# Designing a minibinder against a GyrI-like domain

Charged side chains, hydrophobic side chains and loop backbone lie close together at this site on the GyrI-like domain-containing protein of Parasutterella excrementihominis. A binder has to cover this mixed surface while compensating the polar groups it takes away from water. All structures and binding outcomes here come from computation, and none has been measured.

Target sequence: TKRKLERRIQSIKDALGSPIDEIQLVTLDKQKFLLLETKLVNPDNDDLEMAVQELEKNQKDSLVFLGKVGLGISKNHLKEGSLETYDFVFLMLDKEDSFSGKVLTTPPQLGVVTRFKGLHKEAPAAYTKLLEFISANNLEITDFSREITLIDSGFTSDQNLYVTEIQIQVRQKNE

Starting binder, 65 residues: MFSEEVREYFERAGEAIGDPEAVREFLEAAESGDIEEQEKLYRRLRKKAPYRAQHFKDYFLALNQ

Structure prediction before any mutation:
């Protein structure tokens, strides 16, 4: 039990060695979300706490946490380069049997992925690089973005360790 | 029984959530194998600060696998 916890912490630390500031074109696995429509500009941790509490208010508590918290920019705002407002707060869900509310499922799909050092307020530079990559590779944005903190203040007080991931679903542009 | 690294991590998490006592009690429940108490304390932490507590799911699962 204690050995398993230590291995889990070490596994998270090993993930810190992930490539930073590299863009990868990959097949994203099937994803499942609880989604809240919102308008958040430069959200702080209290804004996120309130949004997640709203997302979870009608859920039965279970042994398994409902998922990882993330922020999303709509497809239309991504296409316009409007990166200042988050349109969604979401929980990216595991295989859970019971969920209330609007559950969205997306099939496996091509995506562009990057990780950067920092939290949500440092994200615009990473989005800019992703949008340039998408344009340069004749790709089309197909869904809202998925921005998830991998290492944040819930893990450490050392801001130099913060890592955030952004995923944007795409497809090859025809014509 | 937990290493200093693990204990230090949970102490920081408790401060960030604003409930260091609940996190300390979570560690004690884990050491005693009290799954019901672990769940109770995880739910307490999650309700108080669900965004900051989101990673405790991973530890709860790891401790009970």
């Amino acid at each position: 039990t204690k050995r398993k916890l230590e291995r889990r912490i070490q596994s998270i630390k090993d993930a810190l060695g992930s490539p930073i500031d590299e863009i990868q074109l990959v097949t994203l696995d099937k994803q499942k979300f609880l989604l809240l429509e919102t308008k958040l500009v430069n959200p702080d941790n209290d804004d996120l706490e309130m949004a997640v509490q709203e997302l979870e208010k009608n859920q039965k508590d279970s042994l398994v946490f409902l998922g990882k918290v993330g922020l999303g920019i709509s497809k239309n705002h991504l296409k316009e380069g409007s990166l200042e407002t988050y349109d969604f707060v979401f929980l990216m869900l595991d295989k859970e049997d019971s969920f209330s509310g609007k559950v969205l499922t997306t099939p496996p799909q091509l995506g562009v992925v990057t990780r950067f050092k920092g939290l949500h307020k440092e994200a615009p530079a990473a989005y800019t690089k992703l949008l340039e990559f998408i344009s340069a590779n004749n790709l089309e944005i197909t869904d809202f973005s998925r921005e998830i903190t991998l290492i944040d203040s819930g893990f450490t007080s050392d801001q130099n360790l913060y890592v955030t991931e952004i995923q944007i679903q795409v497809r090859q542009k025809n014509e | 029984m937990f290493s200093e690294e693990v204990r230090e991590y949970f102490e920081r998490a408790g401060e960030a959530i604003g409930d260091p006592e609940a996190v300390r009690e979570f560690l004690e429940a884990a050491e005693s194998g009290d799954i019901e108490e672990q769940e109770k304390l995880y739910r307490r932490l999650r309700k108080k600060a669900p965004y900051r507590a989101q990673h405790f799911k991973d530890y709860f699962l790891a401790l009970n696998q």

Each mutant is built on the reference, the best design up to that point, and compared with it. Changes always refer to the binder.

## Binder helix 1 and the target loop

The first mutant combines Y9R and A13K in helix 1 with A49G in a loop, and it is expected to be a stronger binder. The starting design has no reliable placement on the target. Now R9 hydrogen-bonds to target S157 and rests against it, K13 grazes target S153 and G154, and G49 brushes target E49 and Q53. Long polar side chains plausibly suit the target loop, although no change can be credited alone. This mutant becomes the reference.

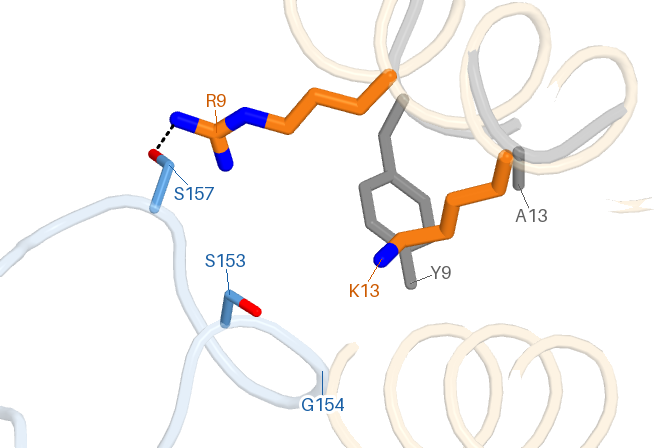
Y9R and A13K near target S153, G154 and S157, with old side chains in gray, new ones in orange and target residues in blue. Only one of the repeated predictions is pictured each time, with dashes for its possible hydrogen bonds; the text follows the consensus of the predictions, so the two can differ.

## Binder helices 3 and 4

K57F, in helix 4, comes out about level in the prediction. The lysine has no persistent contact, whereas the ring lies against target L5, R8 and L66. Binder Q54 loses its contact with L66, which may offset the gain. The reference stays.

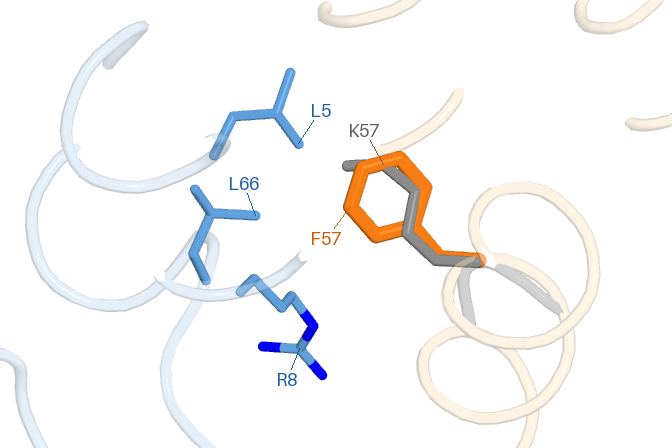
K57F with target L5, R8 and L66.

Together, H55D and L61E in helix 4 are predicted to destabilize the complex severely. In the reference, H55 sits against target G154 and L61 against target L5, but the mutant cannot be placed with confidence. One carboxylate near target D152 and another beside a leucine could both be costly.

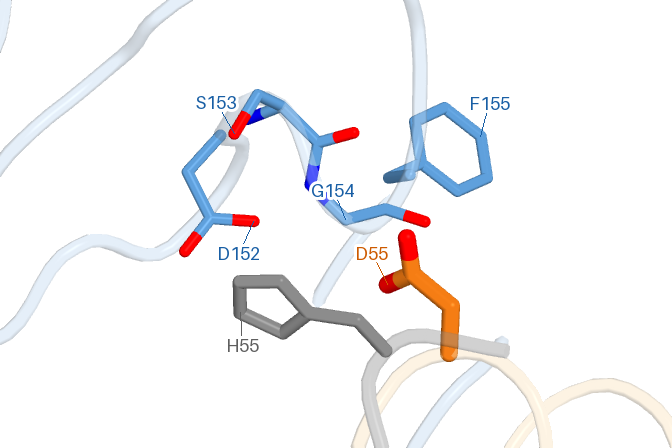
H55D beside target D152, S153, G154 and F155.

The helix 3 pair Y42H and R46E is expected to hurt greatly, and it leaves no dependable pose. Y42 only skims target F65, while R46 forms a salt bridge with target E56 and a hydrogen bond to the F65 backbone. Charge reversal is the likelier cause, since it would turn attraction to E56 into repulsion.

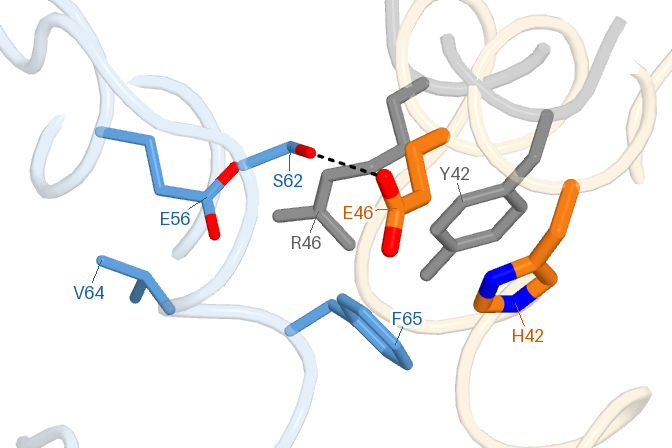
R46E and Y42H with target E56, S62, V64 and F65.

A mutant carrying Y42F, Y51W and the C-terminal Q65V comes out behind in the prediction, its placement uncertain. In the reference, Y42 lightly touches target F65, Q65 lies on target I9, and Y51 of helix 4 nestles among target N45, L48, E49, V52 and V69. Tryptophan may be too bulky for that niche, though the other changes could contribute.

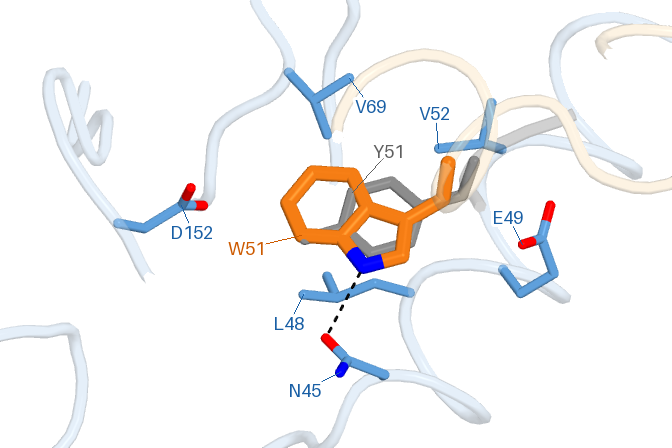
Y51W among target N45, L48, E49, V52, V69 and D152.

Y42W with R52H is expected to give a much weaker binder, again without a clear pose. R52, in helix 4, leans on target N45 and forms salt bridges with target D46 and E49. A shorter, mostly neutral histidine would replace these poorly, and tryptophan at 42 may crowd the target loop around F65.

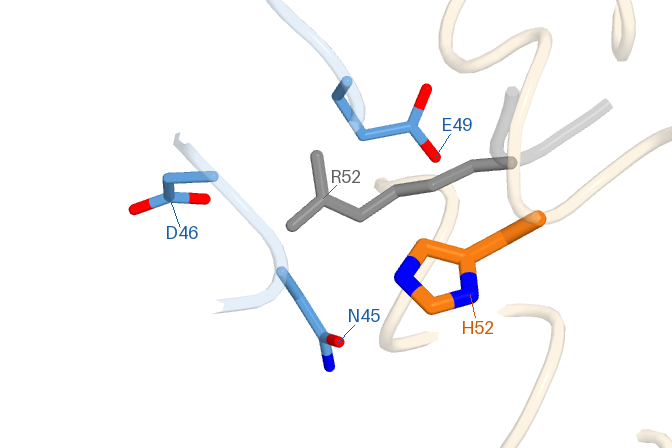
R52H facing target N45, D46 and E49.

## The binder's C-terminus and the flanking contacts

K47N in helix 3, paired with Q65A, is expected to hurt. Neither residue at 47 holds a steady contact, and alanine gives up the glutamine's contact with target I9. Binder R9 and K57 gain hydrogen bonds to the backbone of target F155 and L66, respectively, while Q54 leaves L66. Reduced reach at 65 may explain the net loss.

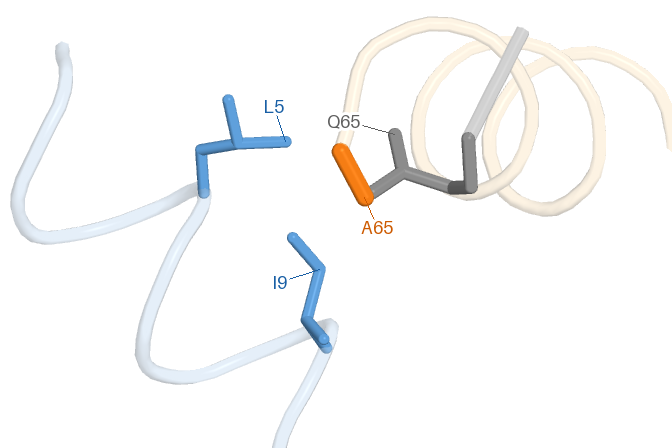
Q65A near target L5 and I9.

The combination of K13P, R46G and R52K falls far behind in the prediction and has no trustworthy pose. Glycine removes the side chain that pairs with target E56. Lysine at 52 keeps the charge but may span target D46 and E49 less well than arginine. K13 contributes little contact, yet proline there could distort helix 1.

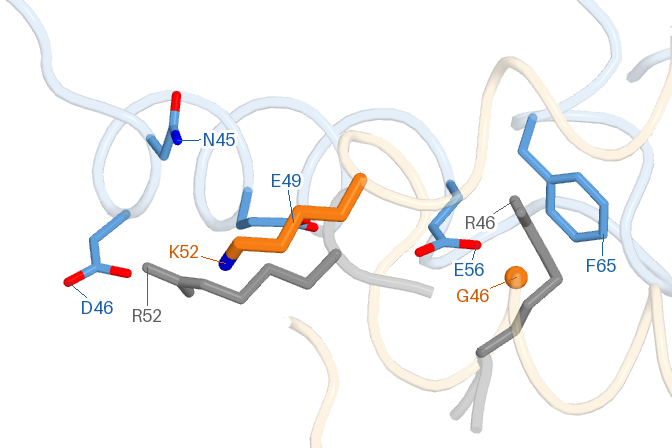
R52K and R46G with target N45, D46, E49, E56 and F65.

Q65L alone is predicted to stabilize the complex. The terminal side chain moves from target I9 onto target I12 and K13, on the same helix. Leucine probably offers both reach and a nonpolar surface to match the isoleucine and the lysine's hydrocarbon stem. This mutant is the new reference.

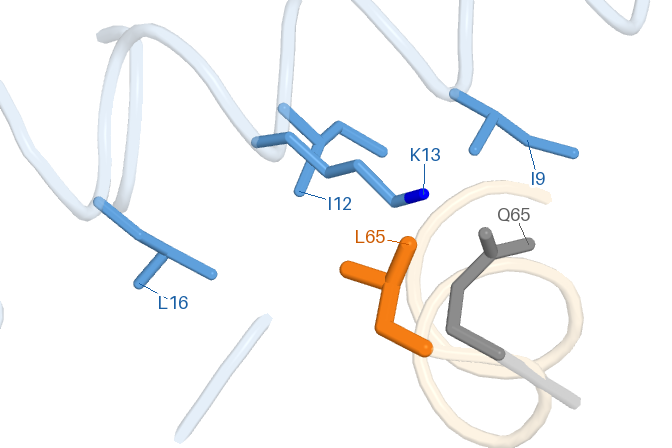
Q65L beside target I9, I12, K13 and L16.

R9N with L65V is expected to be a far weaker binder. R9 rests on target T156 in this reference, but asparagine only grazes target F155, T156 and S157. Valine loses the leucine's contacts, as might be expected of a shorter side chain. The binder also shifts, parting Y42 from target V64, Q54 from target G67 and L61 from target L5.

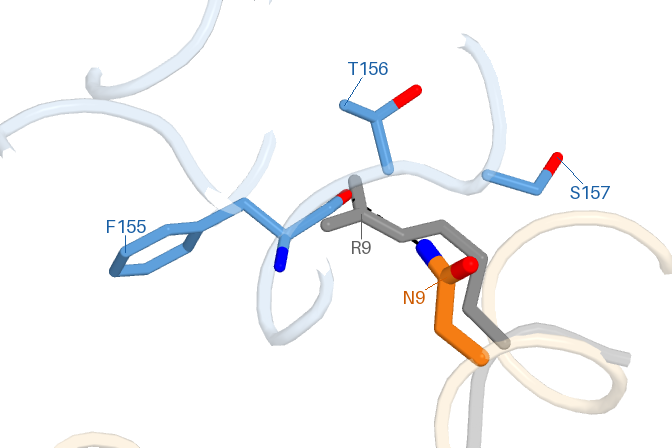
R9N next to target F155, T156 and S157.

## Binder helix 4 and the central face

D58R and Y59F, both in helix 4, are expected to hurt substantially. D58 forms a salt bridge with target R8, whereas arginine bonds to the backbone of target G67 instead. Y59 lightly touches target G154 and F155, and F59 makes a backbone hydrogen bond with G154. The new bonds probably cannot repay replacing an ion pair with a like charge near R8.

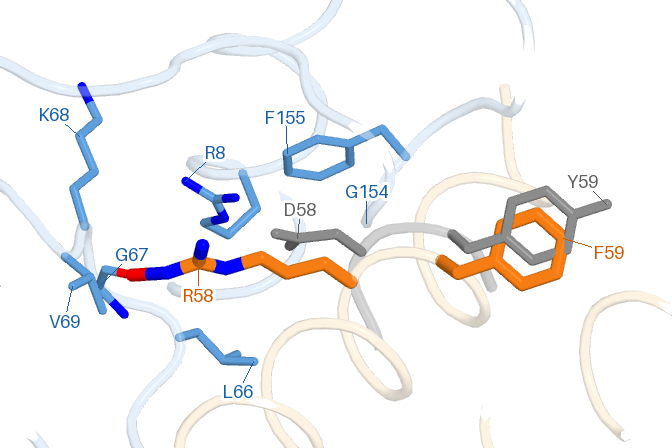
D58R and Y59F with target R8, G67, G154 and F155.

A large destabilization is predicted for R46I, P50E and H55Y together, and no convincing pose remains. Isoleucine cannot reproduce the bonds from R46 to target E56 and the F65 backbone. Glutamate replaces a proline lying on target V52 and Q53, bringing negative charge to an acidic helix. Tyrosine may not fit where H55 touches target G154 and bonds to D152. Any of these could be responsible.

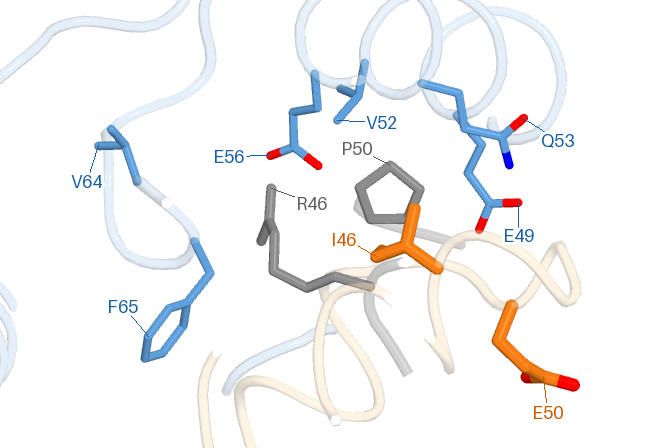
R46I and P50E with target E49, V52, Q53, E56, V64 and F65.

The mutant with F2Y, H55Q and A62L comes out ahead in the prediction. Position 2, near the N-terminus, makes no lasting contact before or after. Q55 keeps the histidine's hydrogen bond to target D152 and adds one to target N45. Where A62 touches target F155, L62 reaches a hydrophobic patch of target I12, L16 and I151. Binder Y51 also gains a hydrogen bond to D152. Better polar pairing and fuller burial are both plausible causes, and all three changes enter the reference.

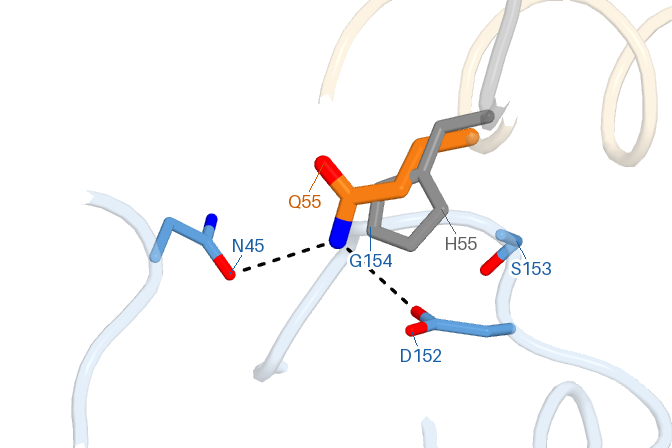
H55Q with target N45, D152, S153 and G154.

Introducing Q54R, K57F and D58L along helix 4 is predicted to destabilize the complex. Q54 only brushes target L66, G67 and V69, while R54 forms a salt bridge with target E56, bonds to the G67 backbone and contacts F65 and V69. F57 covers target L5 and L66, where lysine just reaches L5. However, L58 merely lies against target R8 and F155, giving up the salt bridge to R8.

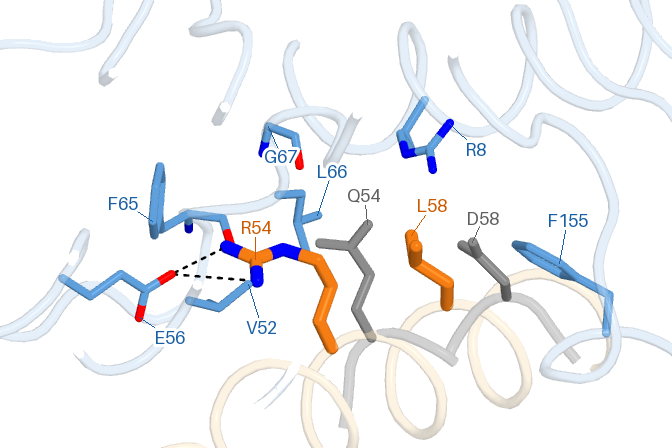
Q54R and D58L with target R8, E56, F65, G67 and F155.

Q54R and K57F, with D58 retained, are expected to help. R54 again engages target E56, G67 and V69, and F57 lies on target L5 and R8. Binder K47 also gains a salt bridge with target D61. This mutant differs from the previous one only at 58, which isolates D58L as harmful, probably through the lost ion pair. K57F was neutral on an earlier reference, so R54 may supply most of the gain, but it is never tested alone. Both changes are carried forward.

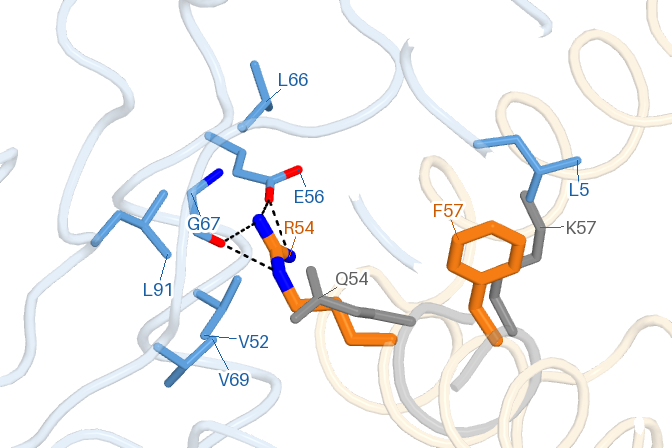
Q54R and K57F with target L5, E56, L66, G67 and V69.

R52L with F57A is expected to yield a much weaker binder. Leucine keeps a backbone hydrogen bond to target E49 but loses the salt bridges to target D46 and E49. Alanine leaves target L5 and R8 and touches F65 instead, and binder Q55 loses its bond to target N45. Leaving two carboxylates unpaired is probably the larger cost, although the changes are not separated.

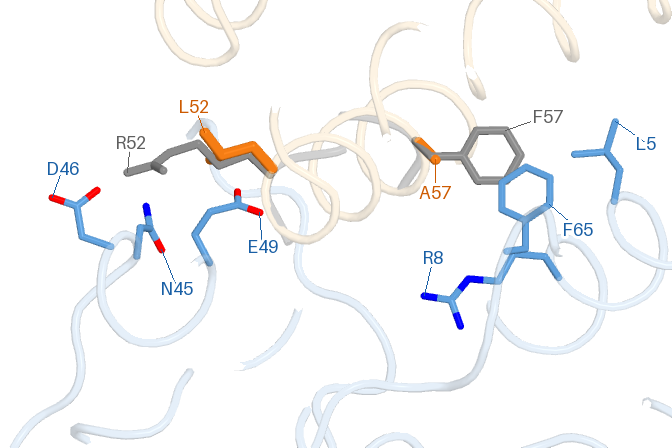
R52L and F57A with target L5, R8, N45, D46, E49 and F65.

## The whole interface

The best design carries F2Y, Y9R, A13K, A49G, Q54R, H55Q, K57F, A62L and Q65L. It has a confidently modelled interface and is expected to be a far stronger binder than the start.

Final sequence: MYSEEVRERFERKGEAIGDPEAVREFLEAAESGDIEEQEKLYRRLRKKGPYRARQFFDYFLLLNL

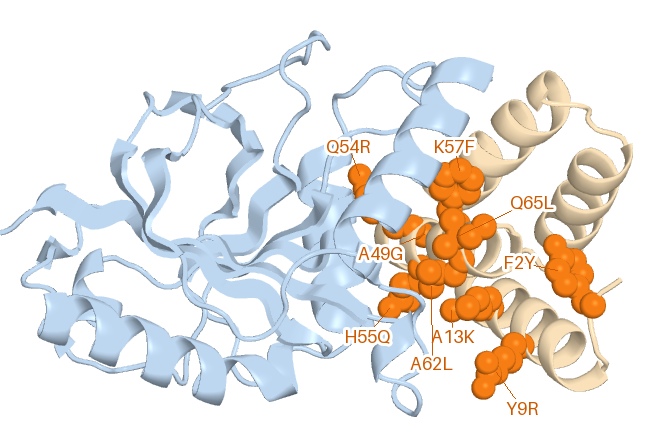
The final complex, with the target in pale blue, the binder in pale orange and side chains that differ from the start as orange spheres.

The predictions favor an interface built on helix 4 and supported by helices 1 and 3, with charges matched locally. Binder arginines at 46 and 54 pair with target E56, and another at 52 pairs with target D46 and E49. Position 58 needs the opposite charge, an aspartate facing target R8. Y51 and Q55 supply hydrogen bonds to target D152, while R9 and K13 lie along the target loop around F155.

Hydrophobic side chains are favored along the target's first helix: F57 on target L5 and R8, L61 on I9 and I12, L62 in the patch of I12, L16, I151 and L161, and L65 on K13. Of these, only leucine at 65 shows a predicted gain as a single change.

The clearest thing to avoid is trading the salt bridge at 58 for nonpolar contact. Mutants that replace R46 or R52, add acid at 50, 55 or 61, enlarge Y51, or put alanine or valine at 65 also fall behind in the predictions, although each carries other changes that may share the blame.